Editing an antibody Fv against PTS sugar transporter subunit IIB

The surface that the starting antibody Fv covered on PTS sugar transporter subunit IIB ran from the N-terminal strand, across a neighboring strand and loop, to an acidic helical patch. It offered lysines on one side, carboxylates on the other, and two prolines as nonpolar resting places. Every gain, loss and tie described here was a computational estimate, as was every structure, and none was measured.

Target sequence: MKVLIVCAGGMSSAIVLKAIQLEAEKQGLPLTLKAIGAHELENELPDYDMALVAPQIRHRFVSLSDIGKKLNKKVQLIPSTGYTPMGAPSVIEMIKKELS

Starting Fv: VH: QVQLVQSGAEVKKPGSSVKVSCKAFGGSFSNLVISWVRQAPGQGLEWMGRIALSTGATNYAQKFQGRVTLIADKSTNTAYMELSSLRSEDTAVYYCAGRNSRKGSAYQHIWGQGTMVTVSS VL: DIQMTQSPSSLSASVGDRVTITCRASQGVDIDLAWYQQKPEKAPKSLIYAARYLASGVPSRFSGSGSGTDFTLTISSLQPEDFATYYCQQDDFRPRTFGGGTKVEIK

The two are predicted to dock like this:
């Protein structure tokens, strides 16, 4: 599973990304995460399975989702409760539902 | 499983162009991302670029920008790599490598058999 | 461009030996690293993806480890069919870049 995290300016909370990565490792799920900015999505998404949109840029979600439809790739919004270290299991469930 | 079959070996003169084909069998063509990688005799692997077959979206290594063109032909399930202004240092085996980007297969590549292109005067 | 430095460039080993090949990225690539095996006059074959996961049909004597900048491919008990050149590749940054290769020769 190769998953993009779309966030402001291509920066994301290293703690949140690490928590998601550790949860994937705990479950034995191969997971690559890459943080990108919104302007990079169309160019990056062909090489990835899906994208997740950080809640901080939810105002961009409709345009980002349209890019996903054009590429036949899923783009989903992470709820605010999911974008915390404690929310990592729920993010992993979002990923598993889209890839199963 | 997707299978990629490439066109046959070519001998070209400096300054000309070559167009290598990569035909996909046994899968959805439009779900593929096709990368092109070359290997000069006795040398390592060099990534040239890739094309997303769903949209025709391309990405090129800067070294090849302006000389390489990647093309998708959905009607024949064939991807093409065209390299122009050939030089002797372009002598290499050219591989296409496919990545099916659905259901978690983005890590896995299916490689074509390679196409030898020899540039000599 | 991310430079991928493989070490050693070549090695000779006996059947049954443990072989270790290293790959270093010029900047962090997380776990987005693949290993390929290439035999003479053949296309590369996927061995390892996401730093440590075996590709389909790859024997369990192959393993990968590492994250960030430092990665290792290990063959726990070298077999005659493992004579090949091994390449790492990062797939985190464009252009995708390969290491220089490690040629494994059987004594």

Binder residues are marked HC (heavy chain) or LC (light chain), and unmarked residues belong to the target. Numbering runs sequentially along each chain and follows no antibody scheme.

In the starting model, HC Arg50, HC Arg99, LC Arg94 and LC Arg96 all formed salt bridges with target Asp47, while LC Asp32 and LC Asp91 paired with target Lys2. HC Tyr107 lay against the target's N-terminus. This design was the first running best.

Trial 1 made HC Gly104Ala in CDR-H3 and was inferior by the score. The glycine had grazed target Met1, Asp49 and Leu99, and alanine grazed only Met1 and Leu99. HC Arg102 gained a hydrogen bond to the Asn72 backbone, but HC Arg99 lost its salt bridge to Asp47, and HC Ala106 lost its contacts with Lys2 and Asp49. The added methyl may have shifted the loop at its neighbors' expense.

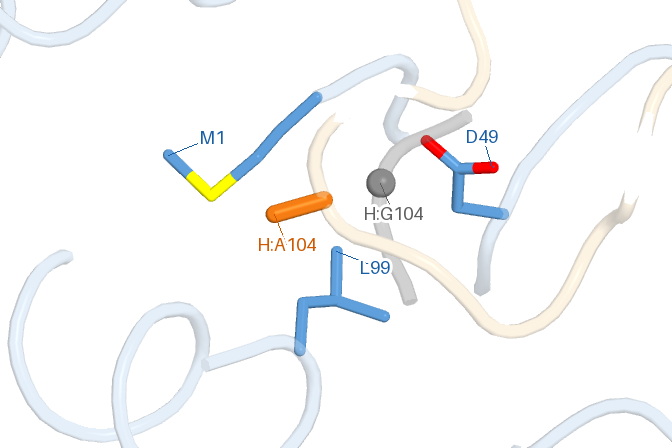
HC Gly104Ala is shown near target Met1, Asp49 and Leu99, with the old residue gray, the new one orange and the target's residues blue. Throughout, dashed lines are the polar contacts of just the one model drawn; only those that persist from model to model count as bonds in the text.

Trial 2 paired HC Ser101Leu with HC Tyr107Glu, both in CDR-H3, and was predicted to destabilize the complex. The serine had lightly touched target Pro46, Tyr48, Asp49 and Lys73. The tyrosine had rested on Met1, Lys2 and Pro30 and hydrogen-bonded to Met1 and Thr32. The variant could not be placed reliably on the target, and neither edit could be blamed alone.

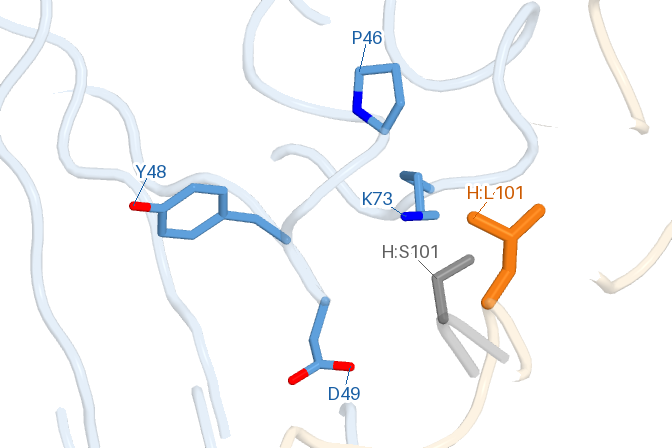
HC Ser101Leu, with the variant laid onto the earlier pose, is shown beside target Pro46, Tyr48, Asp49 and Lys73.

Trial 3, HC Ser54Asn in CDR-H2, was about level with the running best and was not kept. Serine had only brushed target Leu71, whereas the longer amide hydrogen-bonded to its backbone. Such a bond may do little more than replace one to water.

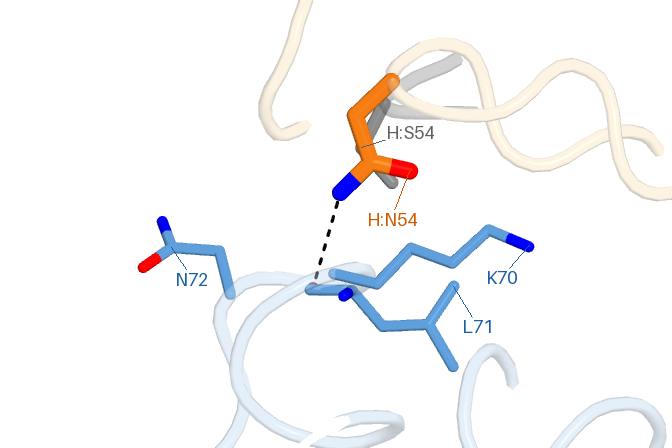
HC Ser54Asn is shown with target Lys70, Leu71 and Asn72.

Trial 4 combined HC Tyr107Arg with LC Ala50Gly in CDR-L2 and was far inferior by the score. A flexible cation replaced the ring beside target Lys2, while the alanine had made no lasting contact. Charge repulsion or a looser loop could have contributed, but no dependable pose emerged to distinguish them.

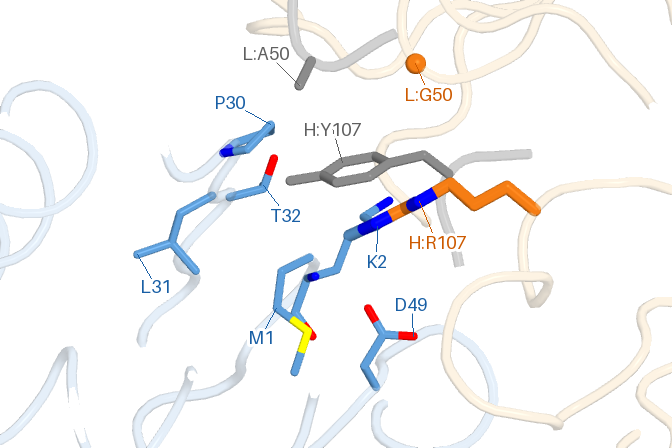
HC Tyr107Arg and LC Ala50Gly are shown with target Met1, Lys2, Pro30 and Thr32.

Trial 5 made HC Val33Thr in CDR-H1 together with HC Gly104Asp, and the score was essentially unchanged. Valine had packed against target Pro46, but the more polar threonine only skimmed Pro46 and Asp47. The new aspartate just reached Asp49, and HC Arg99 lost its hydrogen bond to the Asp47 backbone. Neither edit was kept, although the tie suggested that HC position 104 did not strictly require glycine.

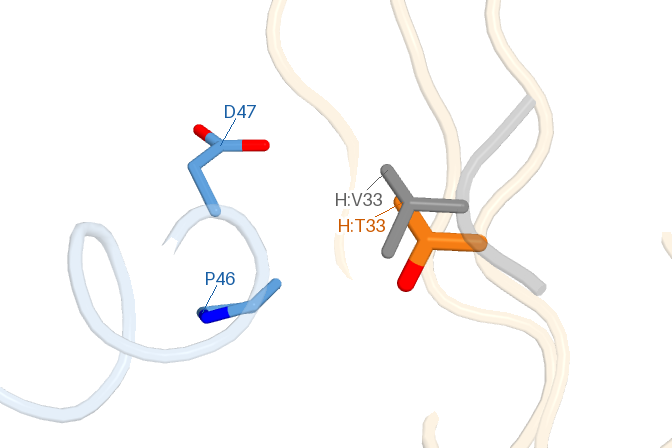
HC Val33Thr is shown beside target Pro46 and Asp47.

In trial 6, HC Val33Ile and HC Ser101Tyr were predicted to destabilize the complex greatly. Both enlarged side chains that had sat next to target Pro46. Crowding was a plausible cause, though the variant's placement was too uncertain to show it.

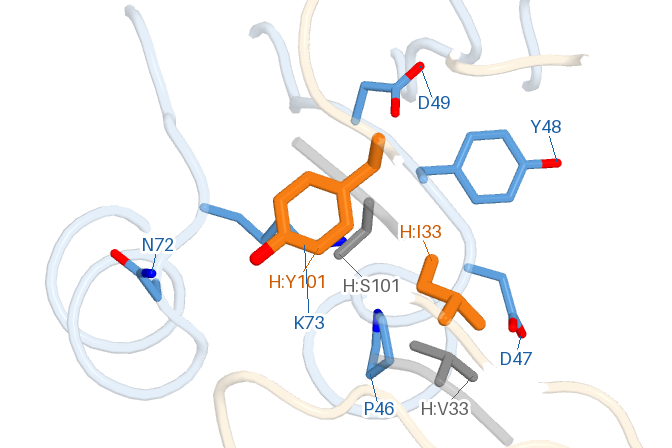
HC Ser101Tyr and HC Val33Ile are shown with target Pro46, Asp47, Tyr48 and Asp49.

Trial 7 made LC Arg94Ile alone, in CDR-L3, and was far inferior by the score. Arginine had lain against target Asn43 and Glu44 and formed salt bridges with Glu44 and Asp47. Isoleucine apparently suited this polar patch poorly, but without a trustworthy pose, the effect of its branched shape could not be separated from the loss of charge.

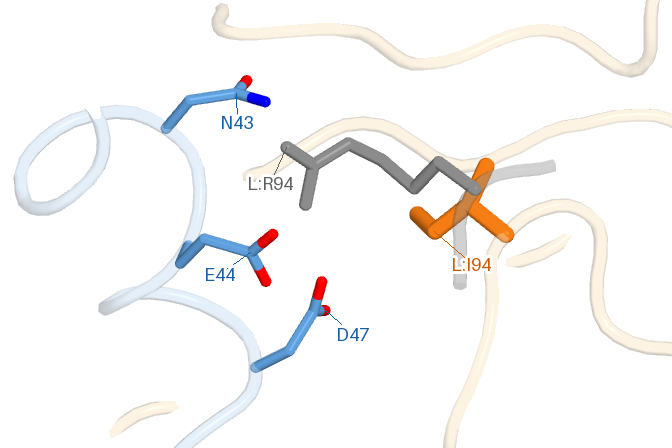
LC Arg94Ile is shown with target Asn43, Glu44 and Asp47.

Trial 8 brought together HC Tyr107Leu, LC Asp30Arg and LC Arg52Asn, and was inferior by the score. Leucine lacked the tyrosine's hydrogen-bonding hydroxyl, and asparagine could not reproduce the CDR-L2 salt bridge to target Glu25. LC Asp30, in CDR-L1, had been in slight contact with Gln21 and Leu33. The new contacts were unresolved, as was each edit's share of the loss.

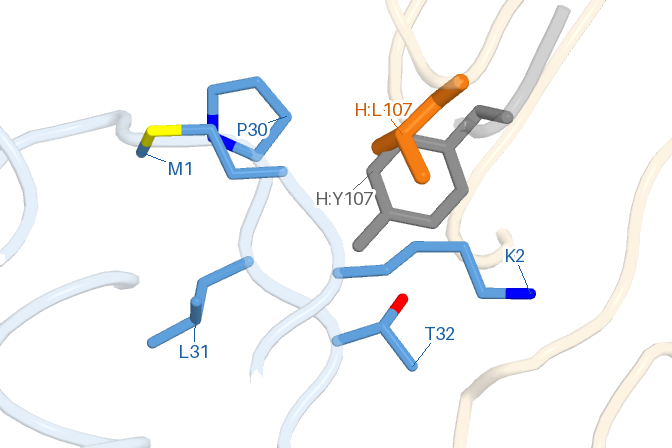
HC Tyr107Leu is shown with target Met1, Lys2, Pro30, Leu31 and Thr32.

Trial 9, the framework edit LC Tyr49Phe, was roughly neutral by the score. Tyrosine had made no steady contact, and phenylalanine settled against target Pro30. That nonpolar contact brought no clear benefit, so the starting design remained the running best.

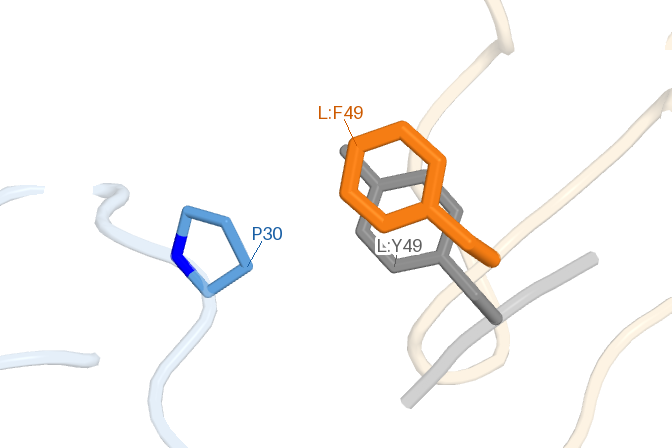
LC Tyr49Phe is shown beside target Pro30.

In trial 10, HC Ser101Arg by itself was predicted to destabilize the complex severely. Nearby target Asp49 might have seemed a partner for arginine, yet no reliable pose was found. The space that serine occupied among Pro46, Tyr48, Asp49 and Lys73 was probably too tight for a long side chain.

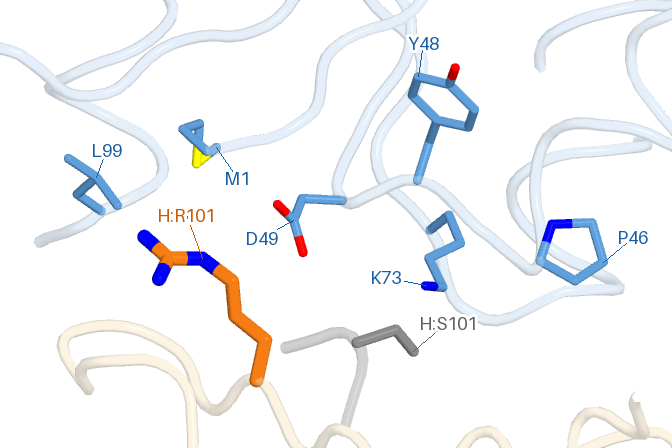
HC Ser101Arg is shown with target Pro46, Tyr48, Asp49 and Lys73.

Trial 11 combined HC Ser101Glu, LC Ala50Thr and LC Asp91His, and was far inferior by the score. The histidine removed a CDR-L3 carboxylate that had paired with target Lys2, and the threonine enlarged a residue with no regular target contact. The pose was again uncertain. Hydrophobic, aromatic, basic and acidic replacements for HC Ser101 had now all appeared in inferior designs, which pointed to size, although only arginine had been tested alone.

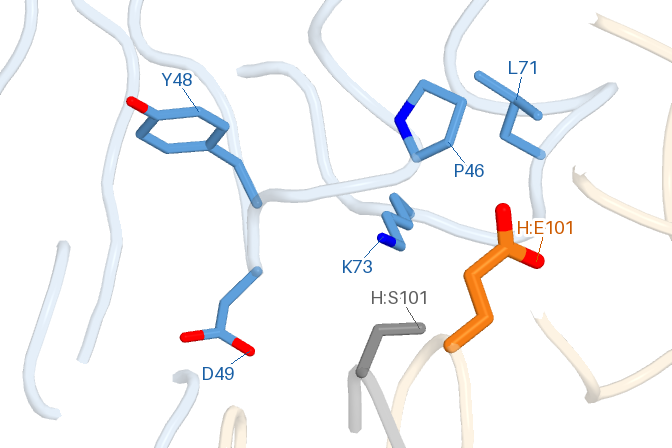
HC Ser101Glu is shown with target Pro46, Tyr48, Asp49, Leu71 and Lys73.

Trial 12 made HC Ser28Asp, LC Tyr53Trp and LC Arg94Phe, and was far superior by the score. In CDR-L2, the tyrosine had covered only target Pro30, while the broader indole spread over Gly28, Leu29 and Pro30. LC Phe94 gave up the arginine's salt bridges and merely brushed the acidic patch, so that charge was dispensable in this setting. HC position 28, in CDR-H1, had no steady contact before or after.

Elsewhere, HC Ser101 gained a hydrogen bond to the target Pro46 backbone, while HC Asn31 lost its bond to Asn72, HC Arg50 its packing with Pro46, and HC Thr55 its packing with Lys70. The tryptophan offered the most visible explanation for the gain, but no variant isolated it. All three edits entered the running best.

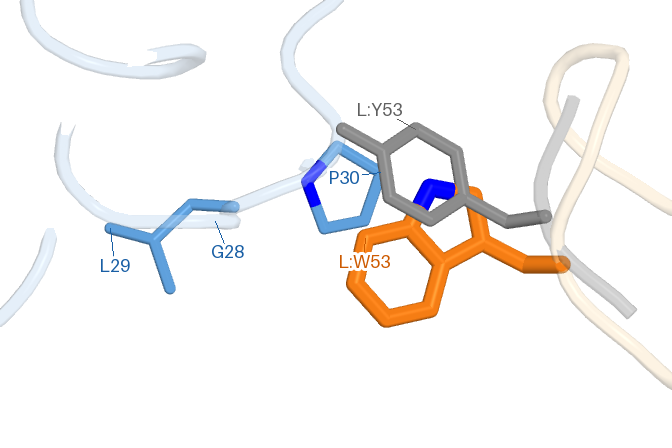
LC Tyr53Trp is shown with target Gly28, Leu29 and Pro30.

Trial 13, HC Ser105Phe in CDR-H3, was predicted to destabilize this new complex greatly. The serine's backbone had hydrogen-bonded to target Asp49, and phenylalanine found no stable contact. HC Val33, HC Ala52 and HC Ser101 lost their interactions with Pro46, although HC Arg50 regained its own and LC Asp92 formed a salt bridge with Lys34. The bulky ring seemed to have displaced the loop, and it was discarded.

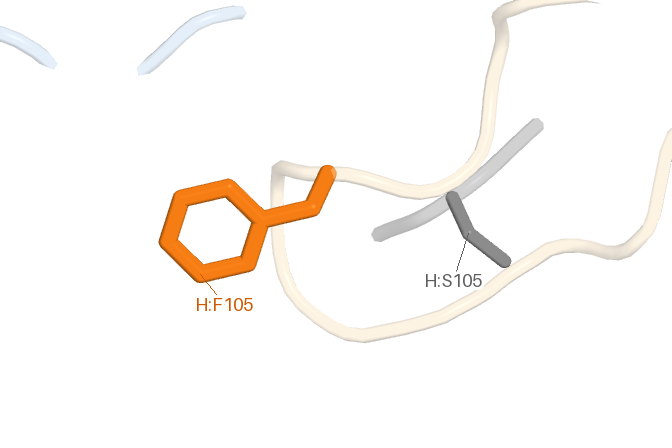
HC Ser105Phe is shown with the old binder laid onto the new pose and no target residue near enough to draw.

Trial 14 made LC Asp92Phe in CDR-L3 and was superior by the score. The residue kept its backbone hydrogen bond to target Lys34 and added packing against Thr32 and Lys34. HC Arg99 also came to rest on Asp47, and LC Asp30 bonded to the Leu33 backbone. The ring probably profited from the nonpolar parts of threonine and lysine, whose long carbon chain offers a packing surface despite its charged tip. The edit was carried forward.

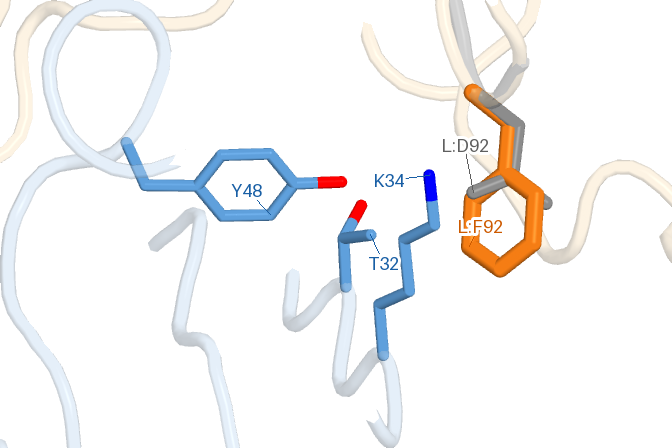
LC Asp92Phe is shown with target Thr32, Lys34 and Tyr48.

Trial 15 paired HC Ser54Tyr with HC Tyr107Glu and was predicted to stabilize the complex, becoming the running best. HC position 54 made no steady contact in either form. HC Glu107 lost the tyrosine's contacts with target Met1, Lys2, Pro30 and Thr32, and sat near the like-charged Asp49. Packing against Pro46 passed from HC Val33 and HC Ala52 to HC Arg50 and HC Ala57, and packing against Asp47 passed from HC Arg99 to HC Arg50. These contacts suggested a shifted pose but did not explain the gain. The same glutamate had been part of an inferior design in trial 2, with a different partner edit and background.

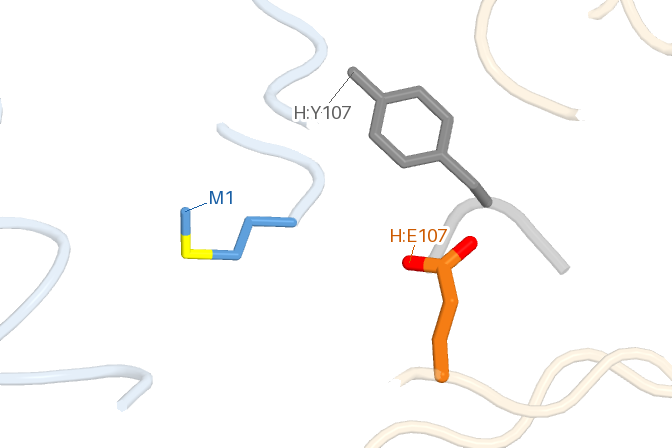
HC Tyr107Glu is shown near target Met1, with the old binder laid onto the new pose.

The design from trial 15 was the overall best, far superior to the start by the score and with a confidently predicted interface. It carried HC Ser28Asp, HC Ser54Tyr, HC Tyr107Glu, LC Tyr53Trp, LC Asp92Phe and LC Arg94Phe.

Final Fv: VH: QVQLVQSGAEVKKPGSSVKVSCKAFGGDFSNLVISWVRQAPGQGLEWMGRIALYTGATNYAQKFQGRVTLIADKSTNTAYMELSSLRSEDTAVYYCAGRNSRKGSAEQHIWGQGTMVTVSS VL: DIQMTQSPSSLSASVGDRVTITCRASQGVDIDLAWYQQKPEKAPKSLIYAARWLASGVPSRFSGSGSGTDFTLTISSLQPEDFATYYCQQDFFFPRTFGGGTKVEIK

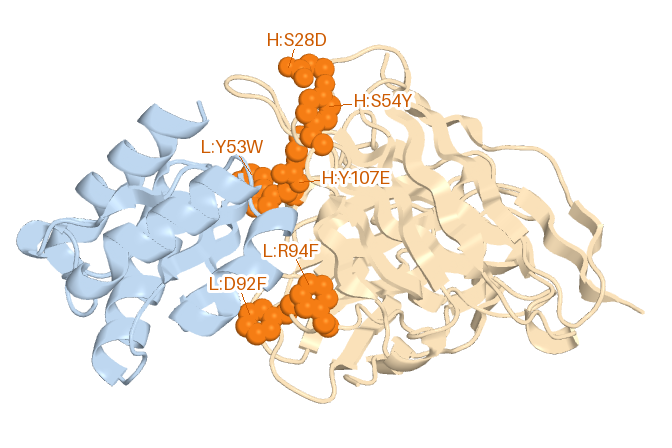
The whole final complex is shown with the target pale blue, the binder pale orange and the side chains that differ from the start as orange spheres.

Overall, the predictions favored matched charges flanked by aromatic packing. In the final model, HC Arg50 and LC Arg96 paired with target Asp47, HC Arg99 with Asp49, and LC Asp91 with Lys2. Small side chains sat close in, with HC Ala57 on Pro46, HC Thr55 on Leu71 and HC Ser101 hydrogen-bonded to Asp49. An aromatic ring at LC position 92, against Lys34, was the only improvement shown in isolation. A broad ring at LC position 53, over Gly28 to Pro30, was favored as part of a combination.

The predictions disfavored larger residues at HC position 101, phenylalanine at HC position 105, alanine at HC position 104 and isoleucine at LC position 94. Neither HC Tyr107 nor LC Arg94 was indispensable, despite their extensive starting contacts, but each was replaced successfully only alongside other edits. The favored binder kept arginines facing the acidic patch and a carboxylate facing target Lys2, laid light-chain rings on the adjacent loop and strand, and avoided bulk at the two serines of CDR-H3.